# Shaping a nanobody against a Sebaldella barrel protein

The target is a stress responsive alpha-beta barrel domain protein from Sebaldella, and the sequence used here may be just one domain of it. The site combines helices, which carry both charged and hydrophobic side chains, with neighbouring beta strands.

Target sequence: MIVHIVFFKLKNYPVGIKELKENIAALKDKIKEIREFQVGEDFSREDRSYDLALYSAFDTKEDLESYAINKDHLEVINNYVKVYCDHTKVVDFEK

Starting nanobody: EVQLVESGGGLVQPGGSLRLSCVGSGRTVSTNAMGWYRQAPGQEPEFLARIFSSGNTKYADSVKGRFTISRDLAKSTVYLQMDYLKPEDTAVYYCNAVLRNMMGPAWGQGTQVTVSS

In silico complex, binder last:
């Protein structure tokens, strides 16, 4: 099983974070390759903190890659992630 | 920071062959699914082929049997072998990398393929 973790840093916290969280979370019901999907807002708010985190899991690396190009996923990227986020950081690992 | 550079396009006669190359920076080719698309003027981009990080491949029905995607990990390069080319294959050909960063795929600048007598 493949775990895909993403940390999001907003351009201008908290602008857009509710919309971003809601639309990312909604992908779980739209993309069949997703096995586990959790989105959470950071509460620590320290200098080293990111603003939002995604934990996701997939059966295979190919499923993760198919998720990444899915049209609903790309819509969230174009309409929310690119609009509100400065950058992301990613860790992918096998469990 | 991801950079993709396509090459190998040009003018070819109907029935001819071309091999396109896409050189990717760093570990882009070895760690991501890579794809080939084409776009004719005034049309939406058309998916042609994908090679997953596993090495598995997928093809559009329109090119299955004529086009072959492959890669050379040592050269950080993805190829599209195009055989028995037809005038309708005339387009700008793009490679992309399926990034997992939720900031979208990376695209190259494209290489022109023209199939004409």
């Amino acid at each position: 099983m493949i775990v895909h973790i993403v940390f999001f840093k907003l351009k201008n916290y908290p602008v857009g974070i509710k919309e971003l969280k809601e639309n990312i979370a909604a992908l779980k019901d739209k993309i069949k390759e997703i096995r586990e999907f959790q989105v959470g807002e950071d509460f620590s708010r320290e200098d080293r903190s990111y603003d939002l985190a995604l934990y996701s899991a997939f059966d295979t690396k190919e499923d993760l890659e198919s998720y990444a190009i899915n049209k609903d996923h790309l819509e969230v990227i174009n309409n929310y992630v690119k609009v509100y986020c400065d950058h992301t950081k990613v860790v992918d690992f096998e469990k | 920071e991801v950079q993709l550079v396509e090459s190998g396009g040009g003018l070819v006669q109907p029935g001819g062959s071309l091999r396109l190359s896409c050189v990717g920076s760093g570990r882009t080719v070895s760690t991501n699914a890579m794809g080939w698309y084409r776009q004719a003027p005034g049309q939406e981009p058309e998916f042609l082929a994908r090679i997953f990080s596993s090495g598995n491949t997928k093809y559009a029905d329109s090119v299955k049997g004529r086009f072959t995607i492959s890669r050379d990990l040592a050269k950080s390069t993805v190829y599209l072998q195009m055989d028995y080319l037809k005038p309708e294959d005339t387009a700008v050909y793009y490679c992309n990398a399926v990034l997992r960063n939720m900031m979208g795929p990376a695209w190259g600048q494209g290489t022109q393929v023209t199939v004409s007598s």

Residues are numbered sequentially along each chain, not by an antibody scheme. All structures and binding outcomes here are computed predictions, not measurements.

In the starting model, the nanobody's CDR1 and CDR2 loops meet a target helix bearing E62, E65 and I69. CDR3 reaches the target's strands at H4, F8, T88 and D92. Each variant makes one edit to the reference, meaning the best design so far, and is compared with it.

## CDR2 at the acidic helix

The first variant changes S to K at position 53 in CDR2, and it is predicted to bind far worse. In the reference, S53 hydrogen bonds to the target's E65 through both backbone and side chain. With lysine, the nanobody cannot be placed reliably, so there are no new contacts to read. A positive charge beside a glutamate looks attractive, but the long side chain probably does not fit where serine sits. The starting design remains the reference.

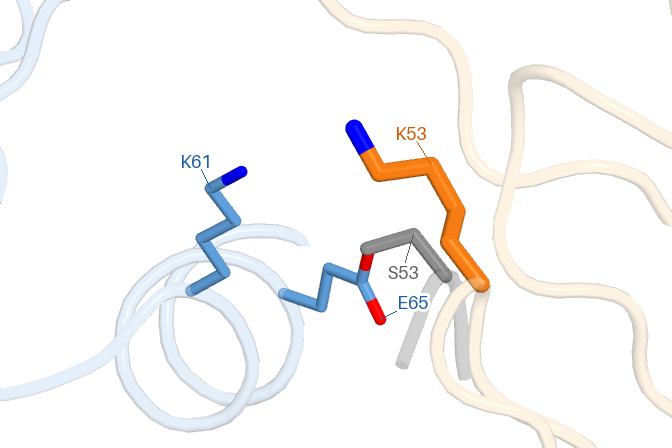
S to K at position 53 near target K61 and E65, with the old side chain in gray, the new one in orange and target residues in blue. In every panel, a dashed line is a polar contact in that particular model; a bond that most other predictions lack is treated as absent in the text.

## CDR3 between the strands and helices

Changing M to W at position 102 in CDR3 gives a variant that ranks far higher. Methionine rests against the target's F8 and H73. Tryptophan keeps those contacts and also reaches V6 and L54 on the target's strands and I24, L27, V76, I77 and V81 on its helices. These residues line a largely hydrophobic pocket, and the broad, rigid indole ring likely fills space that methionine leaves empty. This variant becomes the reference, and W102 is carried forward.

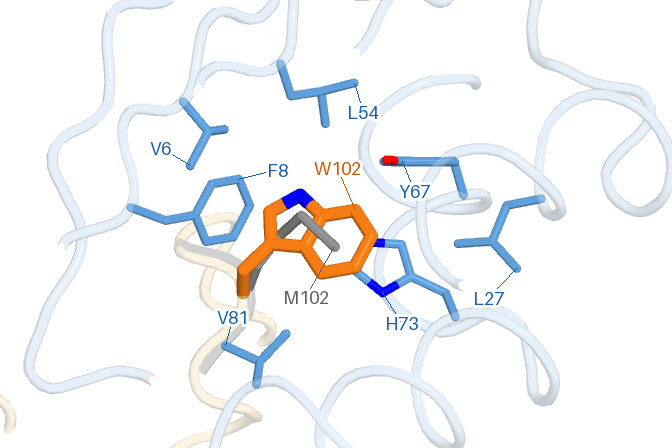
M to W at position 102, among target V6, F8, L27, L54, Y67, H73 and V81.

## CDR2 along the helix face

With F to L at position 52, the nanobody is predicted to bind worse. Phenylalanine lies across the target's E62 and E65, whereas leucine reaches only E65. The binder's A33 gains a backbone hydrogen bond to E65, which evidently does not compensate. Glutamates have hydrocarbon stems that a neighbour can lean on, and the shorter leucine may cover too little of them.

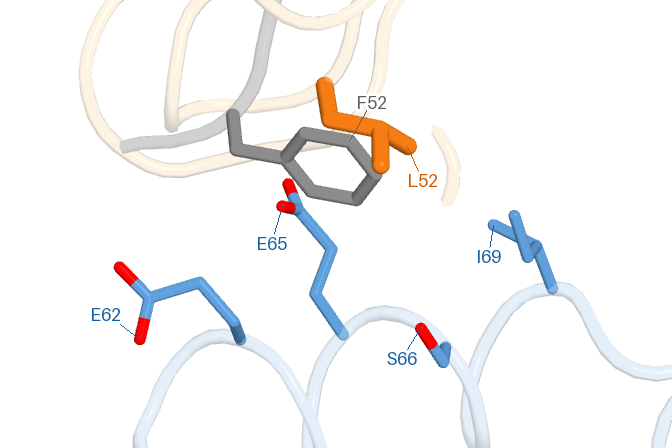
F to L at position 52, beside target E62, E65, S66 and I69.

Another edit in the same place, F to R at position 52, ranks about level with the reference. Arginine forms a salt bridge with the target's E65, hydrogen bonds to S66 and the backbone of E62, and lies along E65, S66 and I69. Elsewhere, the binder's W102 gains a hydrogen bond to target Y67, while its N56 loses one to E62. That loss, with the cost of ordering and desolvating arginine, may cancel the gains. F52 stays.

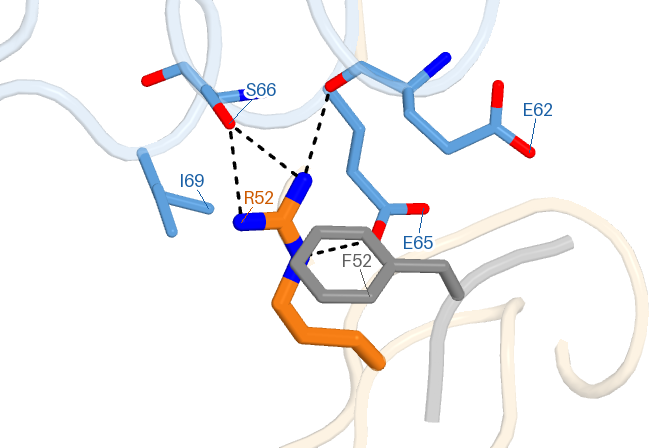
F to R at position 52, with target E62, E65, S66 and I69.

## The hydrophobic pocket

The variant with W to F at position 102 ranks lower. Phenylalanine keeps much of tryptophan's contact with the pocket and adds the target's Y67, but it no longer reaches V76 or I77. A single ring seems to fill the space less completely than the fused rings of tryptophan, which the reference retains.

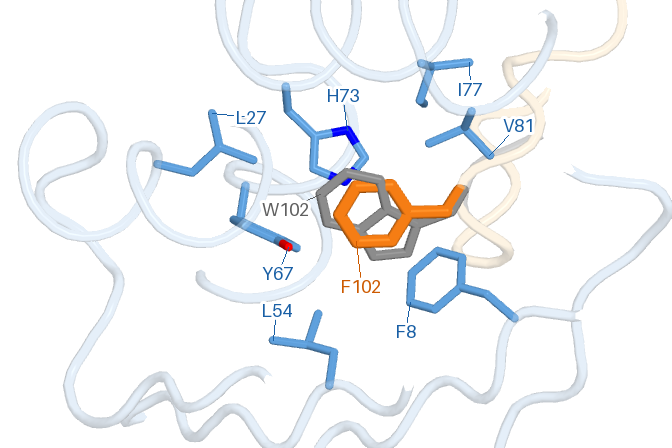
W to F at position 102, surrounded by target F8, L27, L54, Y67, H73, I77 and V81.

## The loops around the target's E65

In CDR1, T to Q at position 31 leaves predicted binding about the same. Threonine only grazes the target's E65, and so does glutamine. The longer polar side chain finds no new partner, and the edit is not kept.

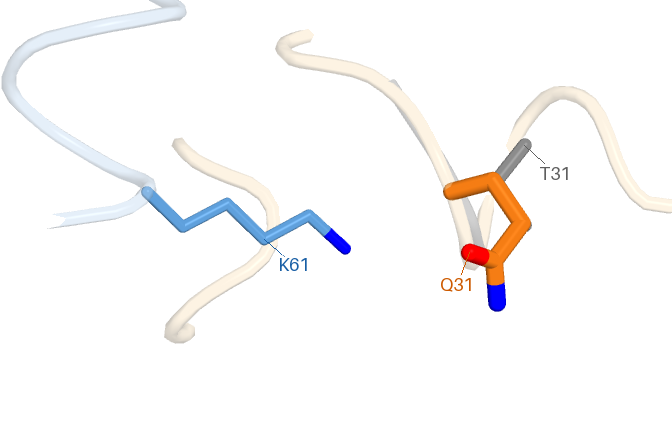
T to Q at position 31, near target K61.

Further along CDR1, A to H at position 33 ranks far lower. Alanine's methyl group sits directly against the target's E65, and with histidine the prediction yields no trustworthy arrangement of the complex. The likely reason is crowding: where a methyl group already touches the helix, an imidazole ring may have nowhere to go.

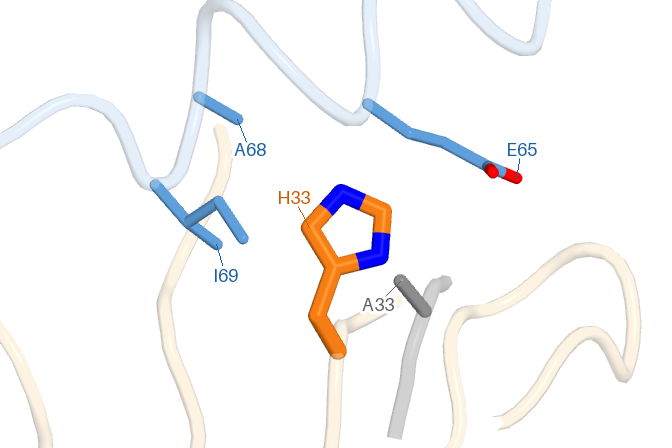
A to H at position 33, facing target E65, A68 and I69.

Editing V to I at position 98, near the start of CDR3, makes no real difference to the ranking. Both side chains rest on the target's A68 and I69. Each is hydrophobic and beta-branched, and isoleucine's extra carbon appears to be tolerated without adding anything. The reference keeps valine.

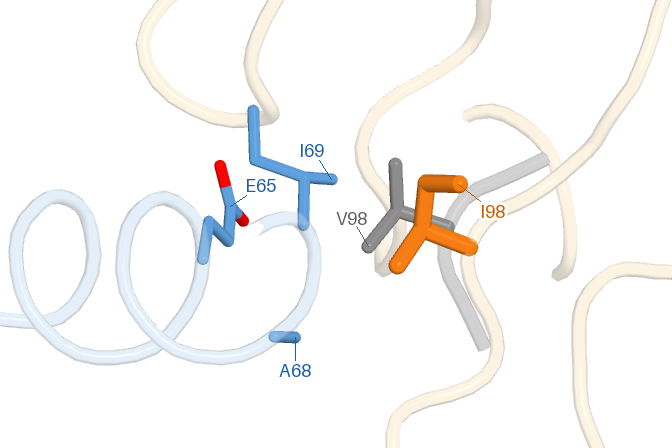
V to I at position 98, next to target E65, A68 and I69.

Back in CDR2, the variant with S to A at position 53 is predicted to bind far worse. The backbone hydrogen bond to the target's E65 survives, but the one from the side chain disappears. Alanine is serine without its hydroxyl, so crowding is an unlikely explanation. The result points to the bond between hydroxyl and carboxylate as an important anchor.

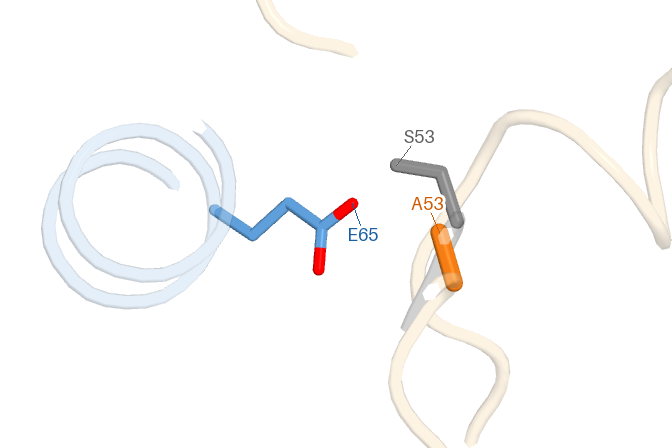
S to A at position 53, beside target E65.

Changing S to N at position 53 also ranks far lower. Asparagine can donate hydrogen bonds, yet in the model it keeps only the backbone bond to the target's E65. Taken with lysine and alanine, this suggests that the position needs a donor held very close to the backbone, as serine's is. S53 stays.

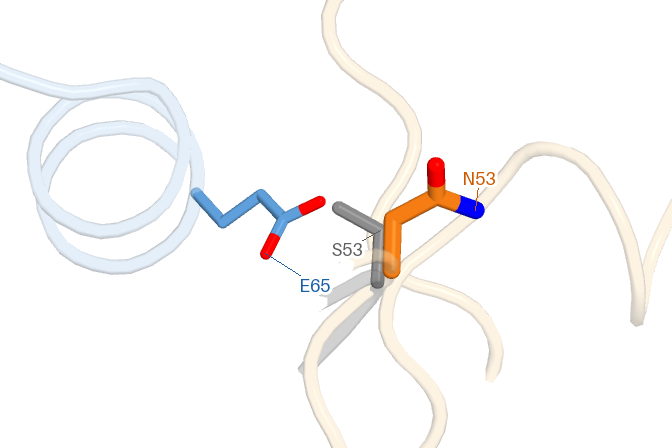
S to N at position 53, beside target E65.

## CDR3 in and around the pocket

With W to L at position 102, the design is predicted to bind far worse. Leucine touches only V6, F8 and H73 of the target, giving up I24, L27, L54, V76, I77 and V81. The binder's M103 also loses contact with target T88, although its S54 gains a hydrogen bond to E62. Being hydrophobic is apparently not enough here, because the side chain also has to span the pocket.

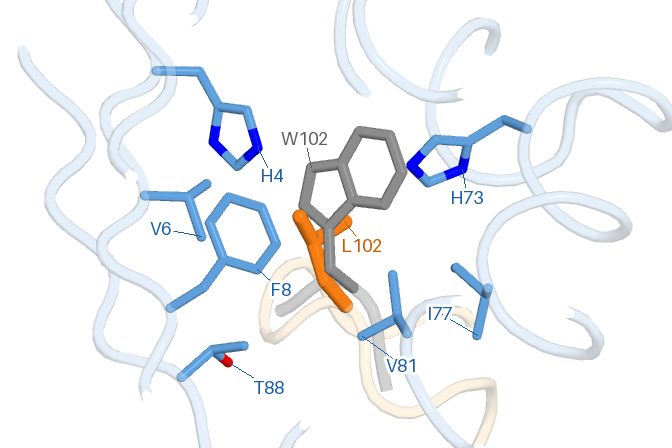
W to L at position 102, among target H4, V6, F8, H73, I77, V81 and T88.

The variant carrying G to Y at position 104 ranks far lower. Glycine makes only glancing contact with the target's I77 and K82, and with tyrosine no dependable binding mode emerges. The ring may collide with the target, or the loop may need a backbone shape that glycine adopts most easily. The contacts cannot distinguish these possibilities.

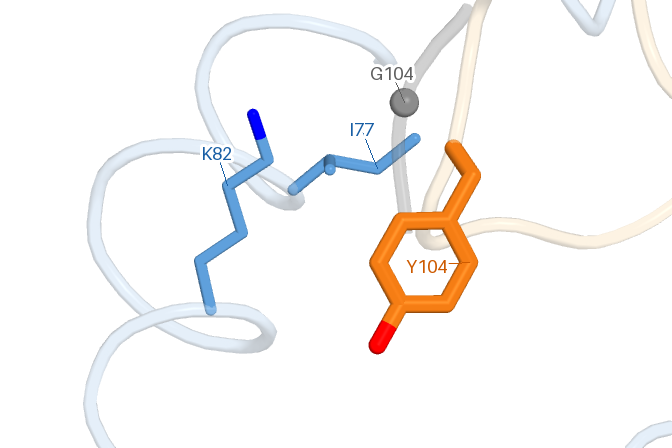
G to Y at position 104, near target I77 and K82.

Changing R to T at position 100 gives a nanobody that is predicted to bind better. Arginine makes a backbone hydrogen bond to the target's H4, leans on L64 and forms a salt bridge with D92. Threonine keeps the H4 and L64 contacts but gives up the salt bridge, while in CDR2 the binder's S54 gains a hydrogen bond to target E62.

The local contacts do not explain the gain. A compact, beta-branched residue may steady the backbone against the target's strand, and the new CDR2 bond may help. This variant becomes the reference, carrying both T100 and W102.

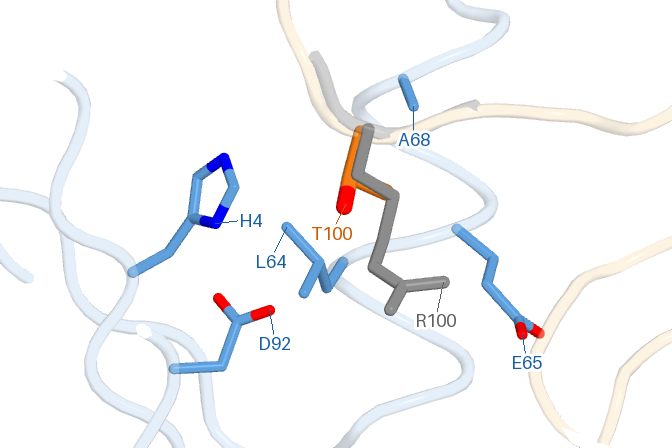
R to T at position 100, with target H4, L64, E65, A68 and D92.

Against this new reference, W to Y at position 102 ranks far lower. Tyrosine touches the target's Y67 and hydrogen bonds to it, but loses tryptophan's contacts with L27, V76 and I77. Like phenylalanine, it probably underfills the pocket. It also brings a hydroxyl into mostly hydrophobic surroundings, a cost the new bond may not repay.

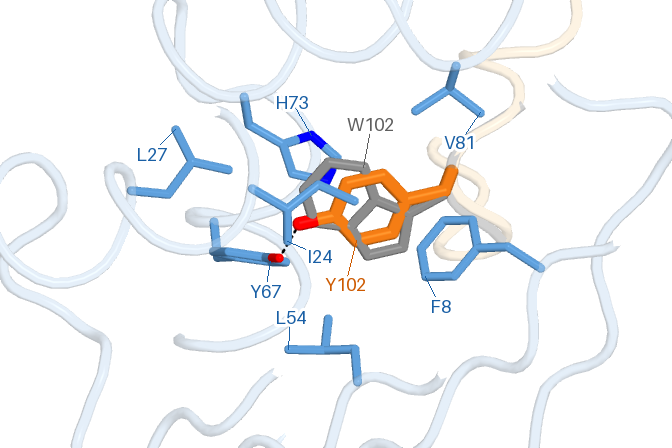
W to Y at position 102, surrounded by target F8, I24, L27, L54, Y67, H73 and V81.

## Along the helix and the neighbouring strand

The edit R to L at position 50 in CDR2 leaves the ranking essentially unchanged. Arginine lies against the target's I69, while the shorter leucine scarcely reaches it. Pairing leucine with isoleucine makes chemical sense, but they seem too far apart to benefit, and the original contact appears to matter little. R50 stays.

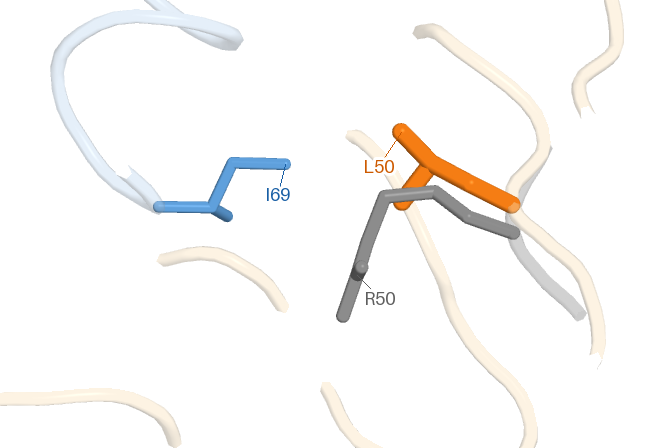
R to L at position 50, near target I69.

In CDR3, the variant with N to Y at position 101 is predicted to bind far worse. Tyrosine preserves the backbone hydrogen bond to the target's T88 and adds contact with V90. Meanwhile the binder's V98 picks up target E65, and its M103 comes away from T88. These shifts suggest that the bulky ring changes how the loop sits, at a cost greater than the added contacts are worth.

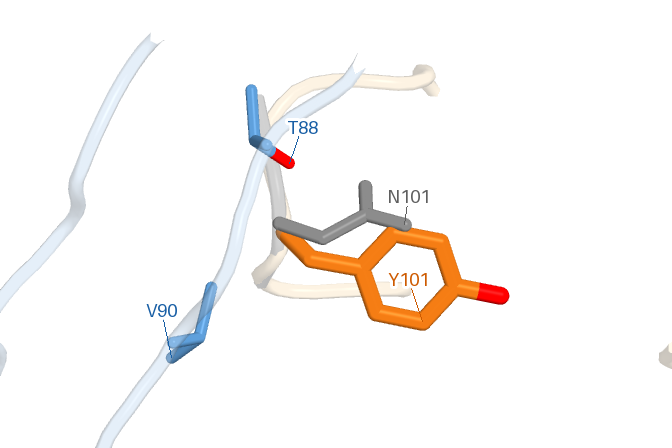
N to Y at position 101, beside target T88 and V90.

With N to K at position 32 in CDR1, the design ranks about the same. Neither residue does more than brush the target's E65, so the added charge makes no salt bridge. The changes appear in the binder's CDR3: V98 gains contact with target E65, T100 trades its backbone bond to H4 for a hydrogen bond to D92, W102 loses I77, and M103 loses T88. These may roughly balance, and the edit is not carried forward.

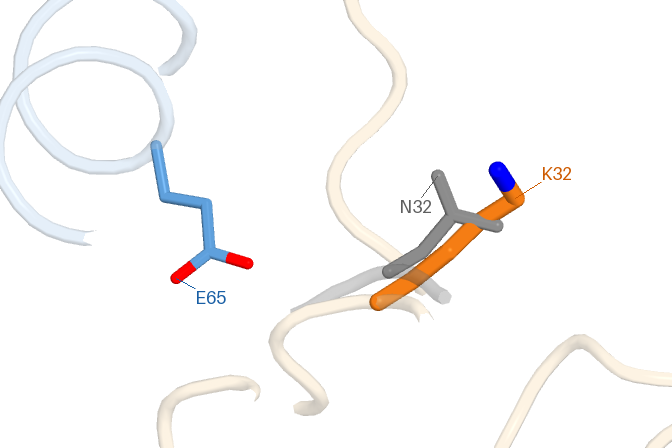
N to K at position 32, near target E65.

Changing N to T at position 101 ranks lower. Both residues make the same backbone hydrogen bond to the target's T88, so the contacts do not account for the drop. Since tyrosine also does worse here, asparagine may suit the loop's shape better than either a branched or a bulky residue.

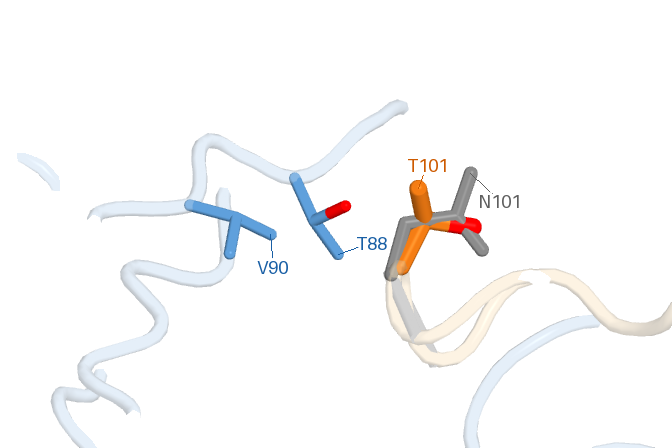
N to T at position 101, beside target T88 and V90.

## The whole interface

The best design carries two edits, M to W at position 102 and R to T at position 100. It is predicted to bind far better than the starting nanobody, and its interface is modelled with confidence.

Final nanobody: EVQLVESGGGLVQPGGSLRLSCVGSGRTVSTNAMGWYRQAPGQEPEFLARIFSSGNTKYADSVKGRFTISRDLAKSTVYLQMDYLKPEDTAVYYCNAVLTNWMGPAWGQGTQVTVSS

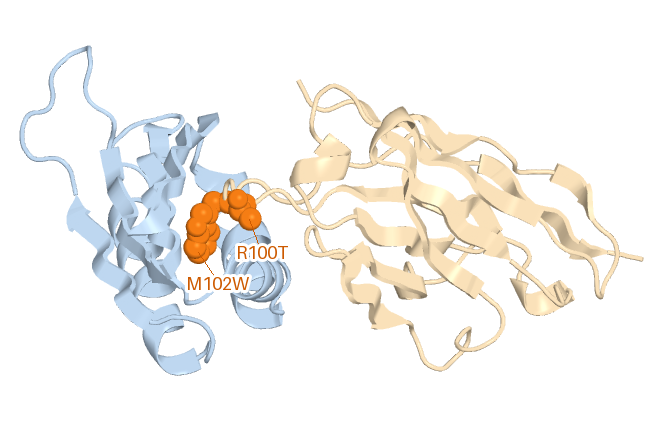
The final complex, with the target in pale blue, the binder in pale orange and the side chains that differ from the start as orange spheres.

Above all, the predictions favor a large, mostly nonpolar aromatic side chain in the pocket between the target's strands and helices. Tryptophan at binder position 102 outranks methionine, phenylalanine, leucine and tyrosine. Beside it, positions 100 and 101 hold the target's H4 and T88 through backbone hydrogen bonds. Threonine is favored over arginine at 100, even without the salt bridge, and asparagine is preferred at 101.

At the acidic helix, the predictions favor a close fit around the target's E65: serine at binder position 53 for its short hydrogen bond donor, a small alanine at 33, and a side chain at 52 that reaches both E62 and E65, as phenylalanine and arginine do. Binder positions 31, 32, 50 and 98 tolerate the edits tried without benefiting from them.

The changes to avoid, by these predictions, are shrinking the residue at 102, removing the hydroxyl at 53, and adding bulk at 33, 53, 101 or 104. Extra positive charge near the target's glutamates brings no predicted gain, so this site appears to reward a well-filled pocket and precisely placed hydrogen bonds more than simple charge pairing.